Designing an antibody Fv against a helix-turn-helix protein

The target is a helix-turn-helix protein from Bacteroidota, possibly a single domain of it. The site is a largely helical surface that mixes arginines and lysines with neutral polar and hydrophobic side chains.

Target: MTEENTFLYSIGRNIAKLRRKKGLSQLDVCAEIKMEKPNLSSIENGRQNVTSLTLLKIAKAIGVEVKEFFEI

Starting Fv: VH: QVQLVQSGAEVKKPGSSVKVSCKASGGTFDDDNVHWVRQAPGQGLEWMGEIIFSNLATDYNQRFKGRVTITADESTSTAYMELSSLRSEDTAVYYCARENPTTPGSLLDIWGQGTLVTVSS VL: DIVMTQTPLSLSVTPGQPASISCRSSQSLVLYGGVIPLHWYLQKPGQSPQLLIYEVSNRFSGVPDRFSGSGSGTDFTLKISRVEAEDVGVYYCMQSLLGRLTFGQGTKLEIK

Predicted complex (target, then binder):
């Protein structure tokens, strides 16, 4: 697999880890930012590349800073 | 503590299908990934595929050539694996296992008890 | 697919002596950020596999400190500093790069 796929996977799994650490379900985050649950699931499993603004929305809903998604 | 409880042993004829269930007890599969791994008698472990429980997306080992189908029922926290066109070499113990998303690197931390499927004429 | 190769395939050890098992991957297992998704499992006779070591060197909860893992790149090692009777079983390395899993062939550990 490519470096890009490894990158997306690492970021997505860190999003899931930080979300769970805050005690939030995928539905909790999706409701806050009006996102469909399958989309967040794809992001967290590294199957979807998203914009930095989408990452900002997710970070705010979780209550973390965007830079934490990249601290691997 | 979450436990994975699998359906019971089955004896099948060649050419038939089997569907094995895996239920989370003491918790749910909500955003976990569920994997299926089999082990033929006296042999090692072989990954069959996974399902992302939160969006039902699947990924399969191509060795099975479309004979494996993994599904899930969110309301009962149960995953299923169906293997079709059974052959004698499909005789194995079939395990489900949970992927822990809170540790990096996709590890299988909880395993079901295994389901023996015997394929004989 | 990433091929995982274990050596030896069988190991007979006097109680109290060390044991060492090698695992080699057909390609690098490094994720972005330096994470290496290489794990070790023990399957005791008649049981499901149980996790021992995750991400090369981290012991899973409840695993005795006589178990240690090391390695990088494509070469990985599981060590047992003093083998006990309860350590009997088959040891597997497993890679989980990008969620696609492959196992080594297994190493059967016996007490002699």
């Amino acid at each position: 697999m490519t470096e890009e796929n490894t990158f997306l996977y690492s970021i997505g799994r860190n999003i899931a880890k930080l979300r769970r650490k805050k005690g939030l379900s995928q539905l909790d985050v999706c409701a806050e930012i009006k996102m469909e649950k399958p989309n967040l699931s794809s992001i967290e499993n590294g199957r979807q590349n998203v914009t930095s603004l989408t990452l900002l929305k997710i970070a705010k809903a979780i209550g973390v800073e965007v830079k934490e998604f990249f601290e691997i | 503590q979450v436990q994975l409880v699998q359906s019971g042993a089955e004896v099948k004829k060649p050419g038939s299908s089997v569907k094995v269930s895996c239920k989370a007890s003491g918790g749910t599969f909500d955003d976990d990934n569920v994997h299926w791994v089999r082990q033929a008698p006296g042999q090692g472990l072989e990954w069959m595929g996974e399902i992302i429980f939160s969006n039902l997306a699947t990924d399969y080992n191509q060795r099975f050539k479309g004979r494996v189908t993994i599904t899930a029922d969110e309301s009962t926290s149960t995953a299923y694996m169906e293997l079709s066109s059974l052959r004698s070499e499909d005789t194995a113990v079939y395990y489900c296992a949970r992927e822990n998303p809170t540790t990096p690197g996709s590890l299988l931390d909880i395993w079901g008890q295994g389901t023996l499927v015997t394929v004989s004429s | 697919d990433i091929v995982m190769t274990q050596t030896p395939l069988s190991l007979s050890v006097t109680p109290g002596q060390p044991a060492s098992i090698s695992c080699r991957s057909s390609q690098s297992l490094v994720l972005y950020g330096g994470v290496i998704p290489l794990h070790w499992y023990l399957q005791k006779p008649g049981q499901s596999p149980q996790l021992l070591i995750y991400e090369v060197s981290n012991r899973f909860s409840g695993v005795p400190d006589r178990f240690s893992g090391s390695g990088s790149g494509t070469d990985f090692t599981l060590k047992i500093s003093r083998v006990e009777a309860e350590d009997v079983g088959v040891y597997y390395c497993m890679q989980s790069l990008l969620g696609r899993l492959t196992f080594g062939q297994g190493t059967k550990l016996e007490i002699k």

Antibody residues are marked HC (heavy chain) or LC (light chain) and numbered sequentially along each chain; unmarked residues belong to the target. Initially, acidic HC residues pair with Arg13, Arg19, Arg20, Lys37 and Arg47, while LC loops rest against the target's N-terminal stretch. All structures and binding changes here are computed predictions, not measurements. Each variant is compared with its parent, the best design so far.

1. Would the HC Asp31Trp/LC Leu98Asn variant be a stronger or a weaker candidate for binding the target? Prediction: Weaker, it seems. In the parent, HC Asp31 forms a salt bridge with Arg19 and touches Gln26, while LC Leu98 lies against Met1, Asn5 and Tyr9. The variant cannot be placed reliably, and the lost charge, the lost hydrophobic surface or both could be responsible.

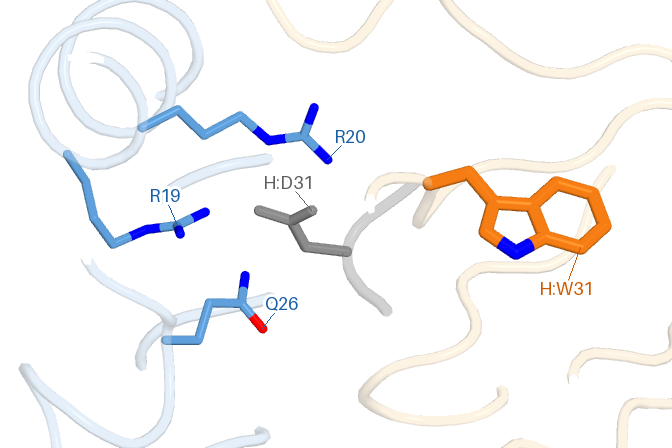
HC Asp31Trp, overlaid on the parent's pose near Arg19, Arg20 and Gln26, with the old side chain gray, the new one orange and target residues blue. These views use one predicted model apiece and draw its polar contacts as dashes; the discussion ignores those that don't recur across predictions.

2. Is binding to the target worse or better with HC Gly105Ser? Prediction: Better. This CDR-H3 glycine has no lasting contact, whereas serine brings a backbone hydrogen bond to Arg13. HC Asn100 and HC Thr103 gain such bonds too, suggesting that the less flexible residue organizes the loop around the arginine. Meanwhile, Lys37 switches partners from HC Asp30 to HC Glu74. This variant becomes the parent.

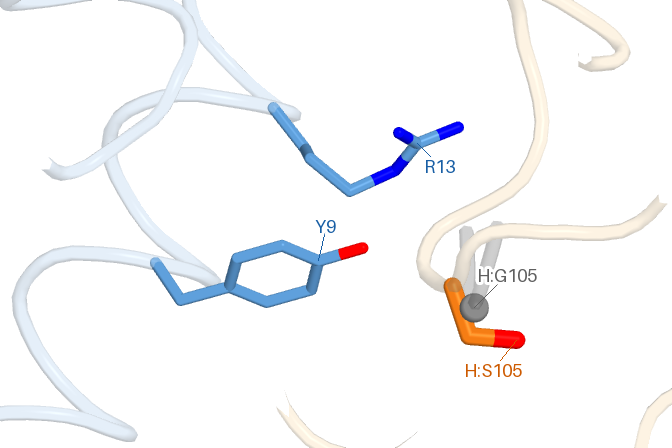
HC Gly105Ser beside target Tyr9 and Arg13.

3. Can you tell whether HC Asp31Trp/HC Ser54Asn/HC Ser106Phe improves or worsens binding? Prediction: Worsens it greatly. The parent uses HC Asp31 for salt bridges to Arg19 and Arg20, HC Ser54 for hydrogen bonds to Gln26 and Ser41, and HC Ser106 for hydrogen bonds to Tyr9. Larger side chains may disrupt these polar contacts, but no dependable pose emerges and no substitution can be singled out.

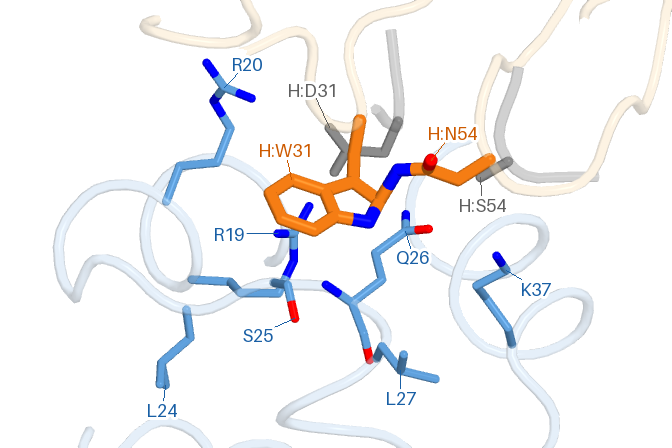
HC Asp31Trp/HC Ser54Asn near target Arg19, Arg20, Gln26 and Lys37.

4. Should HC Glu50Asp/LC Tyr32Glu be considered a downgrade from the parent? Prediction: Yes, a large downgrade. HC Glu50 pairs with Arg47, and LC Tyr32 nestles against Phe7, Ser10, Ile11 and Ile72. The new contacts are uncertain. Plausibly, the shorter aspartate struggles to reach the arginine, or glutamate is a poor match for a mostly hydrophobic patch.

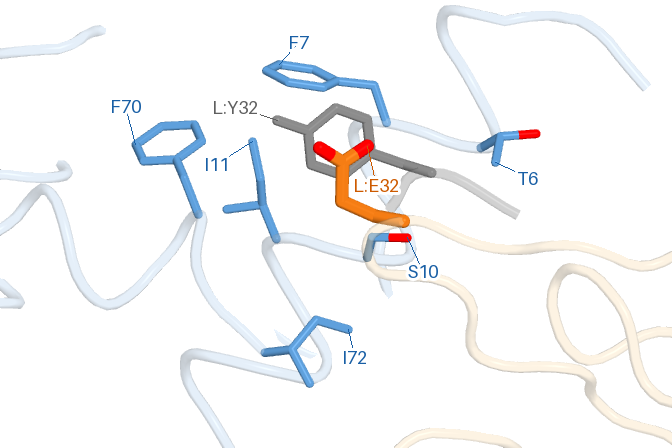
LC Tyr32Glu among target Phe7, Ser10, Ile11 and Ile72.

5. Does HC Asn55Arg make the association with the target less stable? Prediction: Yes, much less stable. This CDR-H2 asparagine fits against Pro38 and Ser41 and hydrogen-bonds to the latter. With arginine, the complex has no trustworthy arrangement. A long, positive side chain probably suits neither this close fit nor the basic surface around it.

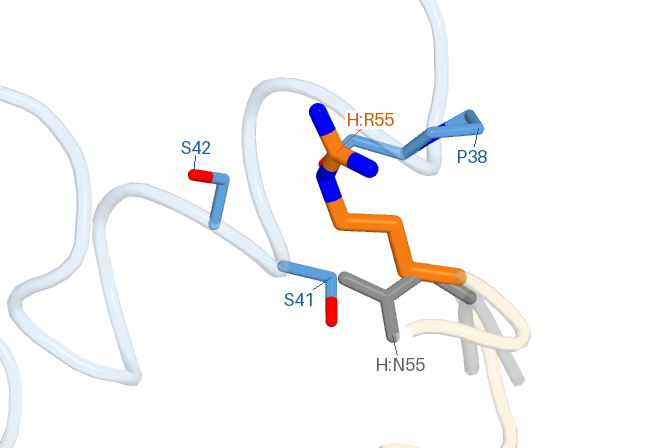
HC Asn55Arg beside target Pro38, Ser41 and Ser42.

6. Would you expect HC Asp31Trp/HC Asn33Tyr to help this binder engage the target? Prediction: No, engagement seems about the same. HC Trp31 gives up the aspartate's salt bridges and finds no stable partner. HC Tyr33, however, hydrogen-bonds to Gln26, Glu44 and Asn45, where asparagine reaches only Asn45. The pose shifts, HC Asp32 takes over Arg19 and Arg20, and HC Glu50 loses its bridge to Arg47. Gains and losses appear to cancel, and the parent stays.

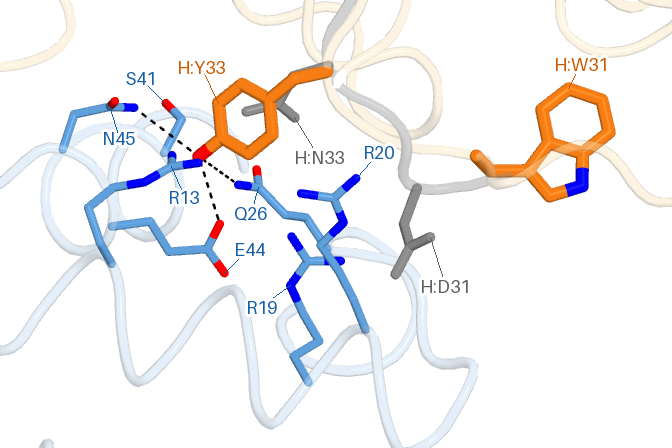
HC Asp31Trp/HC Asn33Tyr near target Arg19, Arg20, Gln26, Glu44 and Asn45, with the parent overlaid on the new pose.

7. Would HC Asn100Glu/LC Leu98Glu make a stronger or a weaker candidate? Prediction: Weaker, it seems. HC position 100 keeps its backbone bond to Arg13. LC Glu98 still touches Asn5 and Thr6 but loses the leucine's contacts with Met1 and Tyr9. Reduced hydrophobic packing is a reasonable explanation, although neither substitution is tested alone.

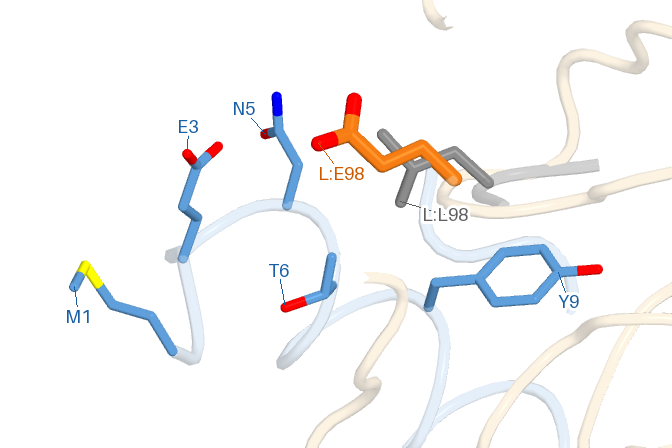
LC Leu98Glu beside target Met1, Asn5, Thr6 and Tyr9.

8. Is binding worse or better with HC Asp59Asn? Prediction: Worse. Both side chains only graze Arg47, so direct contacts do not explain the result. Removing the negative charge may reduce longer-range attraction. Elsewhere, CDR-H3 loses backbone bonds to Arg13 and Arg20, though CDR-H1 gains contacts with Arg20.

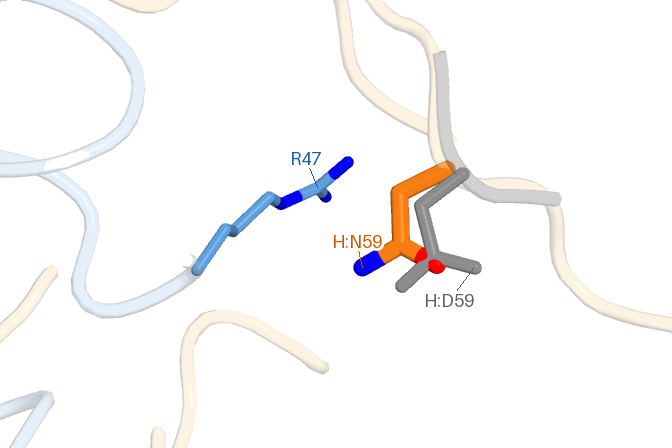
HC Asp59Asn with target Arg47.

9. Can you tell whether HC Thr102Phe improves or worsens binding? Prediction: Improves it. Threonine merely brushes Lys17, whereas phenylalanine lies across Lys17, Arg20 and Lys21. These residues have charged tips but long hydrocarbon stems, which likely offer the ring a useful packing surface. The substitution is carried forward, despite the loss of the bridge between HC Glu74 and Lys37.

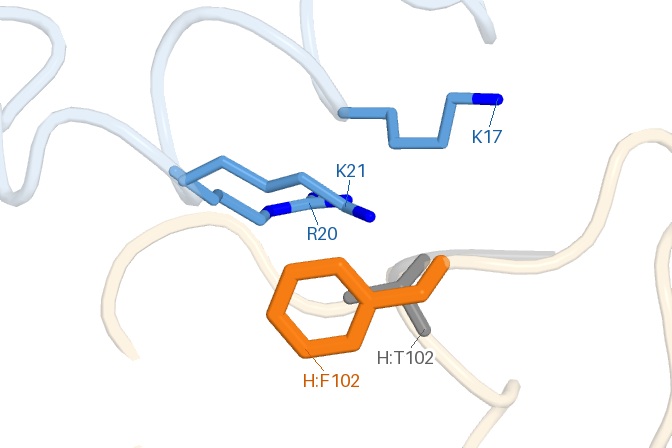
HC Thr102Phe beside target Lys17, Arg20 and Lys21.

10. Should LC Leu31Ile/LC Leu97Trp be considered a downgrade from the parent? Prediction: No, an upgrade. LC position 31 touches Thr6 and Tyr9 with either side chain. In CDR-L3, LC Trp97 trades the leucine's contact with Met1 for Thr2 and Thr6, and LC Tyr32 gains hydrogen bonds to Thr6 and the Phe70 backbone. The broad indole may cover the helix better, but its contribution is not isolated. Both substitutions enter the parent.

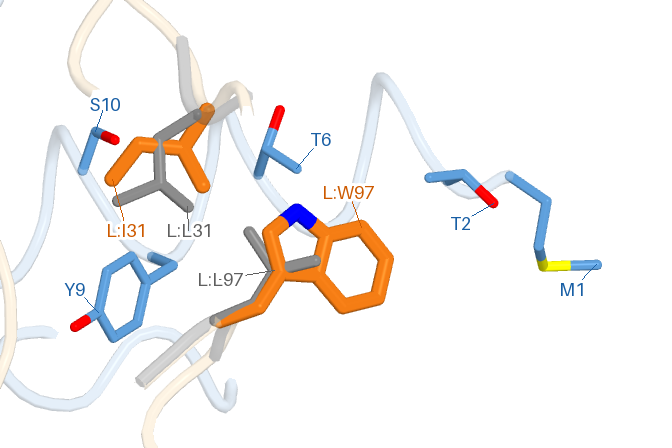
LC Leu31Ile/LC Leu97Trp near target Met1, Thr2, Thr6 and Tyr9.

11. Does HC Ser54Asp/HC Asp59Tyr/HC Phe102Tyr make the association less stable? Prediction: Yes, far less stable. In the parent, HC Ser54 bonds to Gln26 and Ser41, HC Asp59 skims Arg47, and HC Phe102 rests on Arg20 and Lys21. The variant's geometry is unresolved, so the cause remains open. Losing the serine hydroxyl could matter, as could losing the acid whose removal is unfavorable in variant 8.

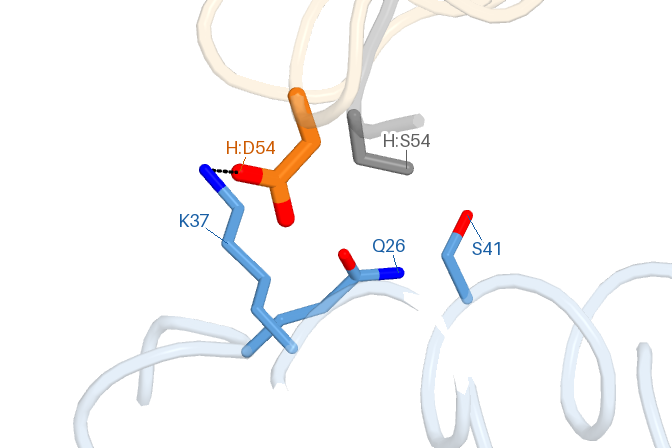
HC Ser54Asp among target Gln26, Lys37 and Ser41.

12. Would you expect HC Thr103Val to help the binder engage the target? Prediction: No, it should hinder engagement. Valine is similar in shape but has a methyl in place of the hydroxyl. The backbone bond to Arg13 gives way to a glancing contact, and HC Asn100 and HC Ser106 also lose bonds to that arginine. The hydroxyl may help maintain the loop's shape.

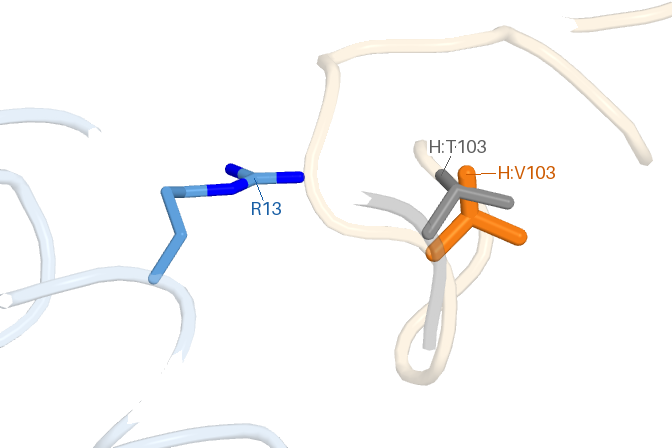
HC Thr103Val with target Arg13.

13. Would HC Ser105Ile make a stronger or a weaker candidate? Prediction: Weaker, it seems. Isoleucine retains this position's backbone bond to Arg13, but HC Asn100, HC Thr103 and HC Pro104 lose theirs. Together with variant 2, this suggests that glycine is too flexible here and branched isoleucine too bulky, with small, polar serine suiting the loop best.

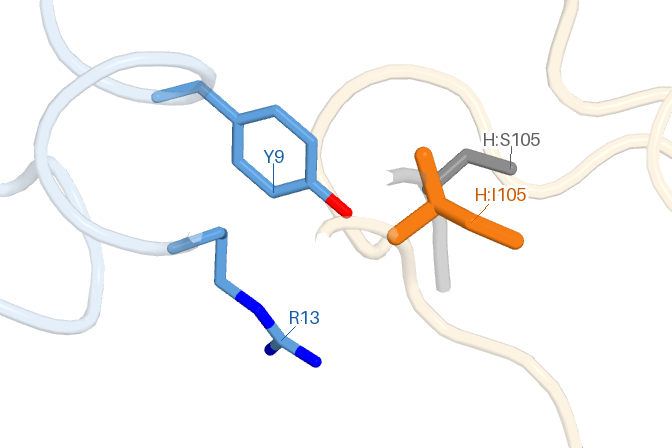
HC Ser105Ile beside target Tyr9 and Arg13.

14. Is binding worse or better with HC Asn100Phe/HC Pro104Val/LC Ile31Leu? Prediction: Better. HC Val104 keeps the backbone bond to Arg13 and exchanges proline's contact with Ile72 for packing along Ser10, Arg13 and Asn14. HC Phe100 loses the asparagine's backbone bond to Arg13 and has no persistent contact, while the restored LC Leu31 still touches Thr6 and Tyr9. Elsewhere, HC Thr103 loses its bond to Arg13 and HC Asp30 regains Lys37. The valine's packing may contribute, but credit belongs to the set, which is carried forward whole.

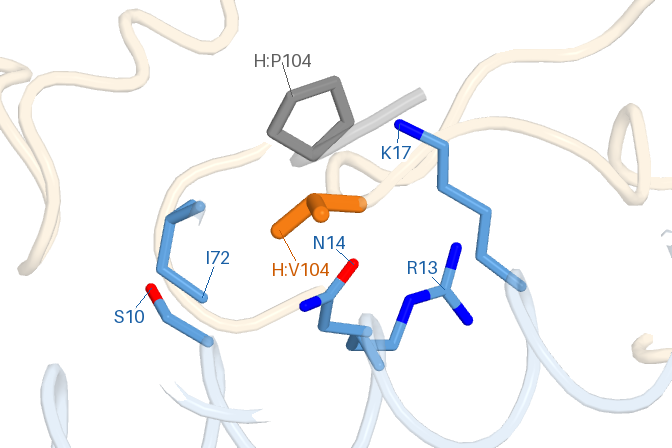
HC Pro104Val near target Ser10, Arg13, Asn14 and Ile72.

15. Can you tell whether HC Asp31Lys improves or worsens binding? Prediction: Worsens it sharply. Lysine keeps a backbone bond to Arg20 and reaches Gly23 and Leu24, but the salt bridges to Arg19 and Arg20 disappear. Although the aspartate sits near the like-charged Glu44, placing a positive charge by the arginines apparently costs much more than relieving that repulsion saves.

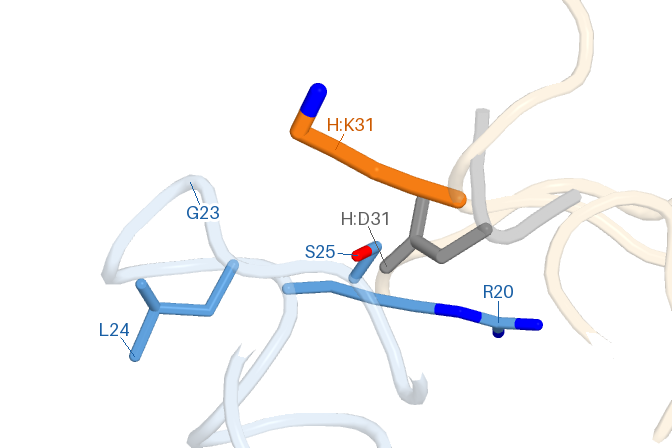
HC Asp31Lys near target Arg20, Gly23 and Leu24, with the parent overlaid on the new pose.

16. Should HC Ser54Glu be considered a downgrade from the parent? Prediction: Yes, a downgrade. Glutamate presses against Gln26, Lys37 and Ser41 without reproducing serine's hydrogen bonds to Gln26 and Ser41. It makes no salt bridge with Lys37, and HC Asp30 loses its own. The extra packing seems a poor exchange for those polar contacts.

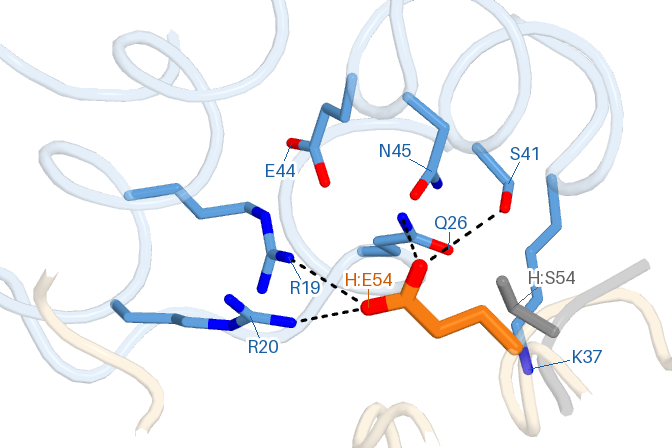
HC Ser54Glu among target Gln26, Lys37 and Ser41.

The best design overall is variant 14, which differs from the start by HC Asn100Phe/HC Thr102Phe/HC Pro104Val/HC Gly105Ser/LC Leu97Trp. It is predicted to bind far better than the starting Fv, with moderate confidence in the modelled interface.

Final Fv: VH: QVQLVQSGAEVKKPGSSVKVSCKASGGTFDDDNVHWVRQAPGQGLEWMGEIIFSNLATDYNQRFKGRVTITADESTSTAYMELSSLRSEDTAVYYCAREFPFTVSSLLDIWGQGTLVTVSS VL: DIVMTQTPLSLSVTPGQPASISCRSSQSLVLYGGVIPLHWYLQKPGQSPQLLIYEVSNRFSGVPDRFSGSGSGTDFTLKISRVEAEDVGVYYCMQSWLGRLTFGQGTKLEIK

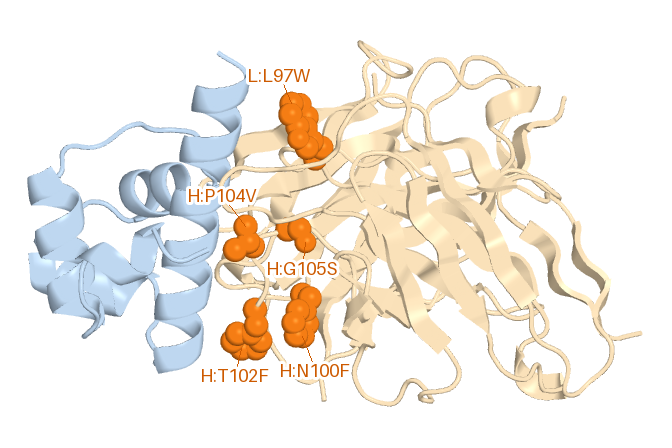
The final complex, with the target pale blue, the binder pale orange and side chains that differ from the start as orange spheres.

Against this target, the predictions favor acids facing the basic residues: HC Asp30 at Lys37, HC Asp31 at Arg19 and Arg20, HC Glu50 at Arg47, and HC Glu99 at Arg13. Compact, neutral hydrogen-bonding residues suit HC positions 54 and 55 near Ser41. In CDR-H3, whose backbone holds Arg13, single substitutions support serine at HC 105, threonine at HC 103 and phenylalanine at HC 102, the last lying on Arg20 and Lys21. Along the N-terminal helix, the preference is for hydrophobic or aromatic residues at HC 104 and LC 31, 32, 97 and 98, though that evidence comes from combined substitutions.

The predictions argue against positive charge at HC 31, long charged side chains at HC 54 or 55, neutralizing HC Asp59, and branched hydrophobic residues at HC 103 or 105. More tentatively, they discourage replacing LC Tyr32 or LC Leu98 with acidic or small polar residues.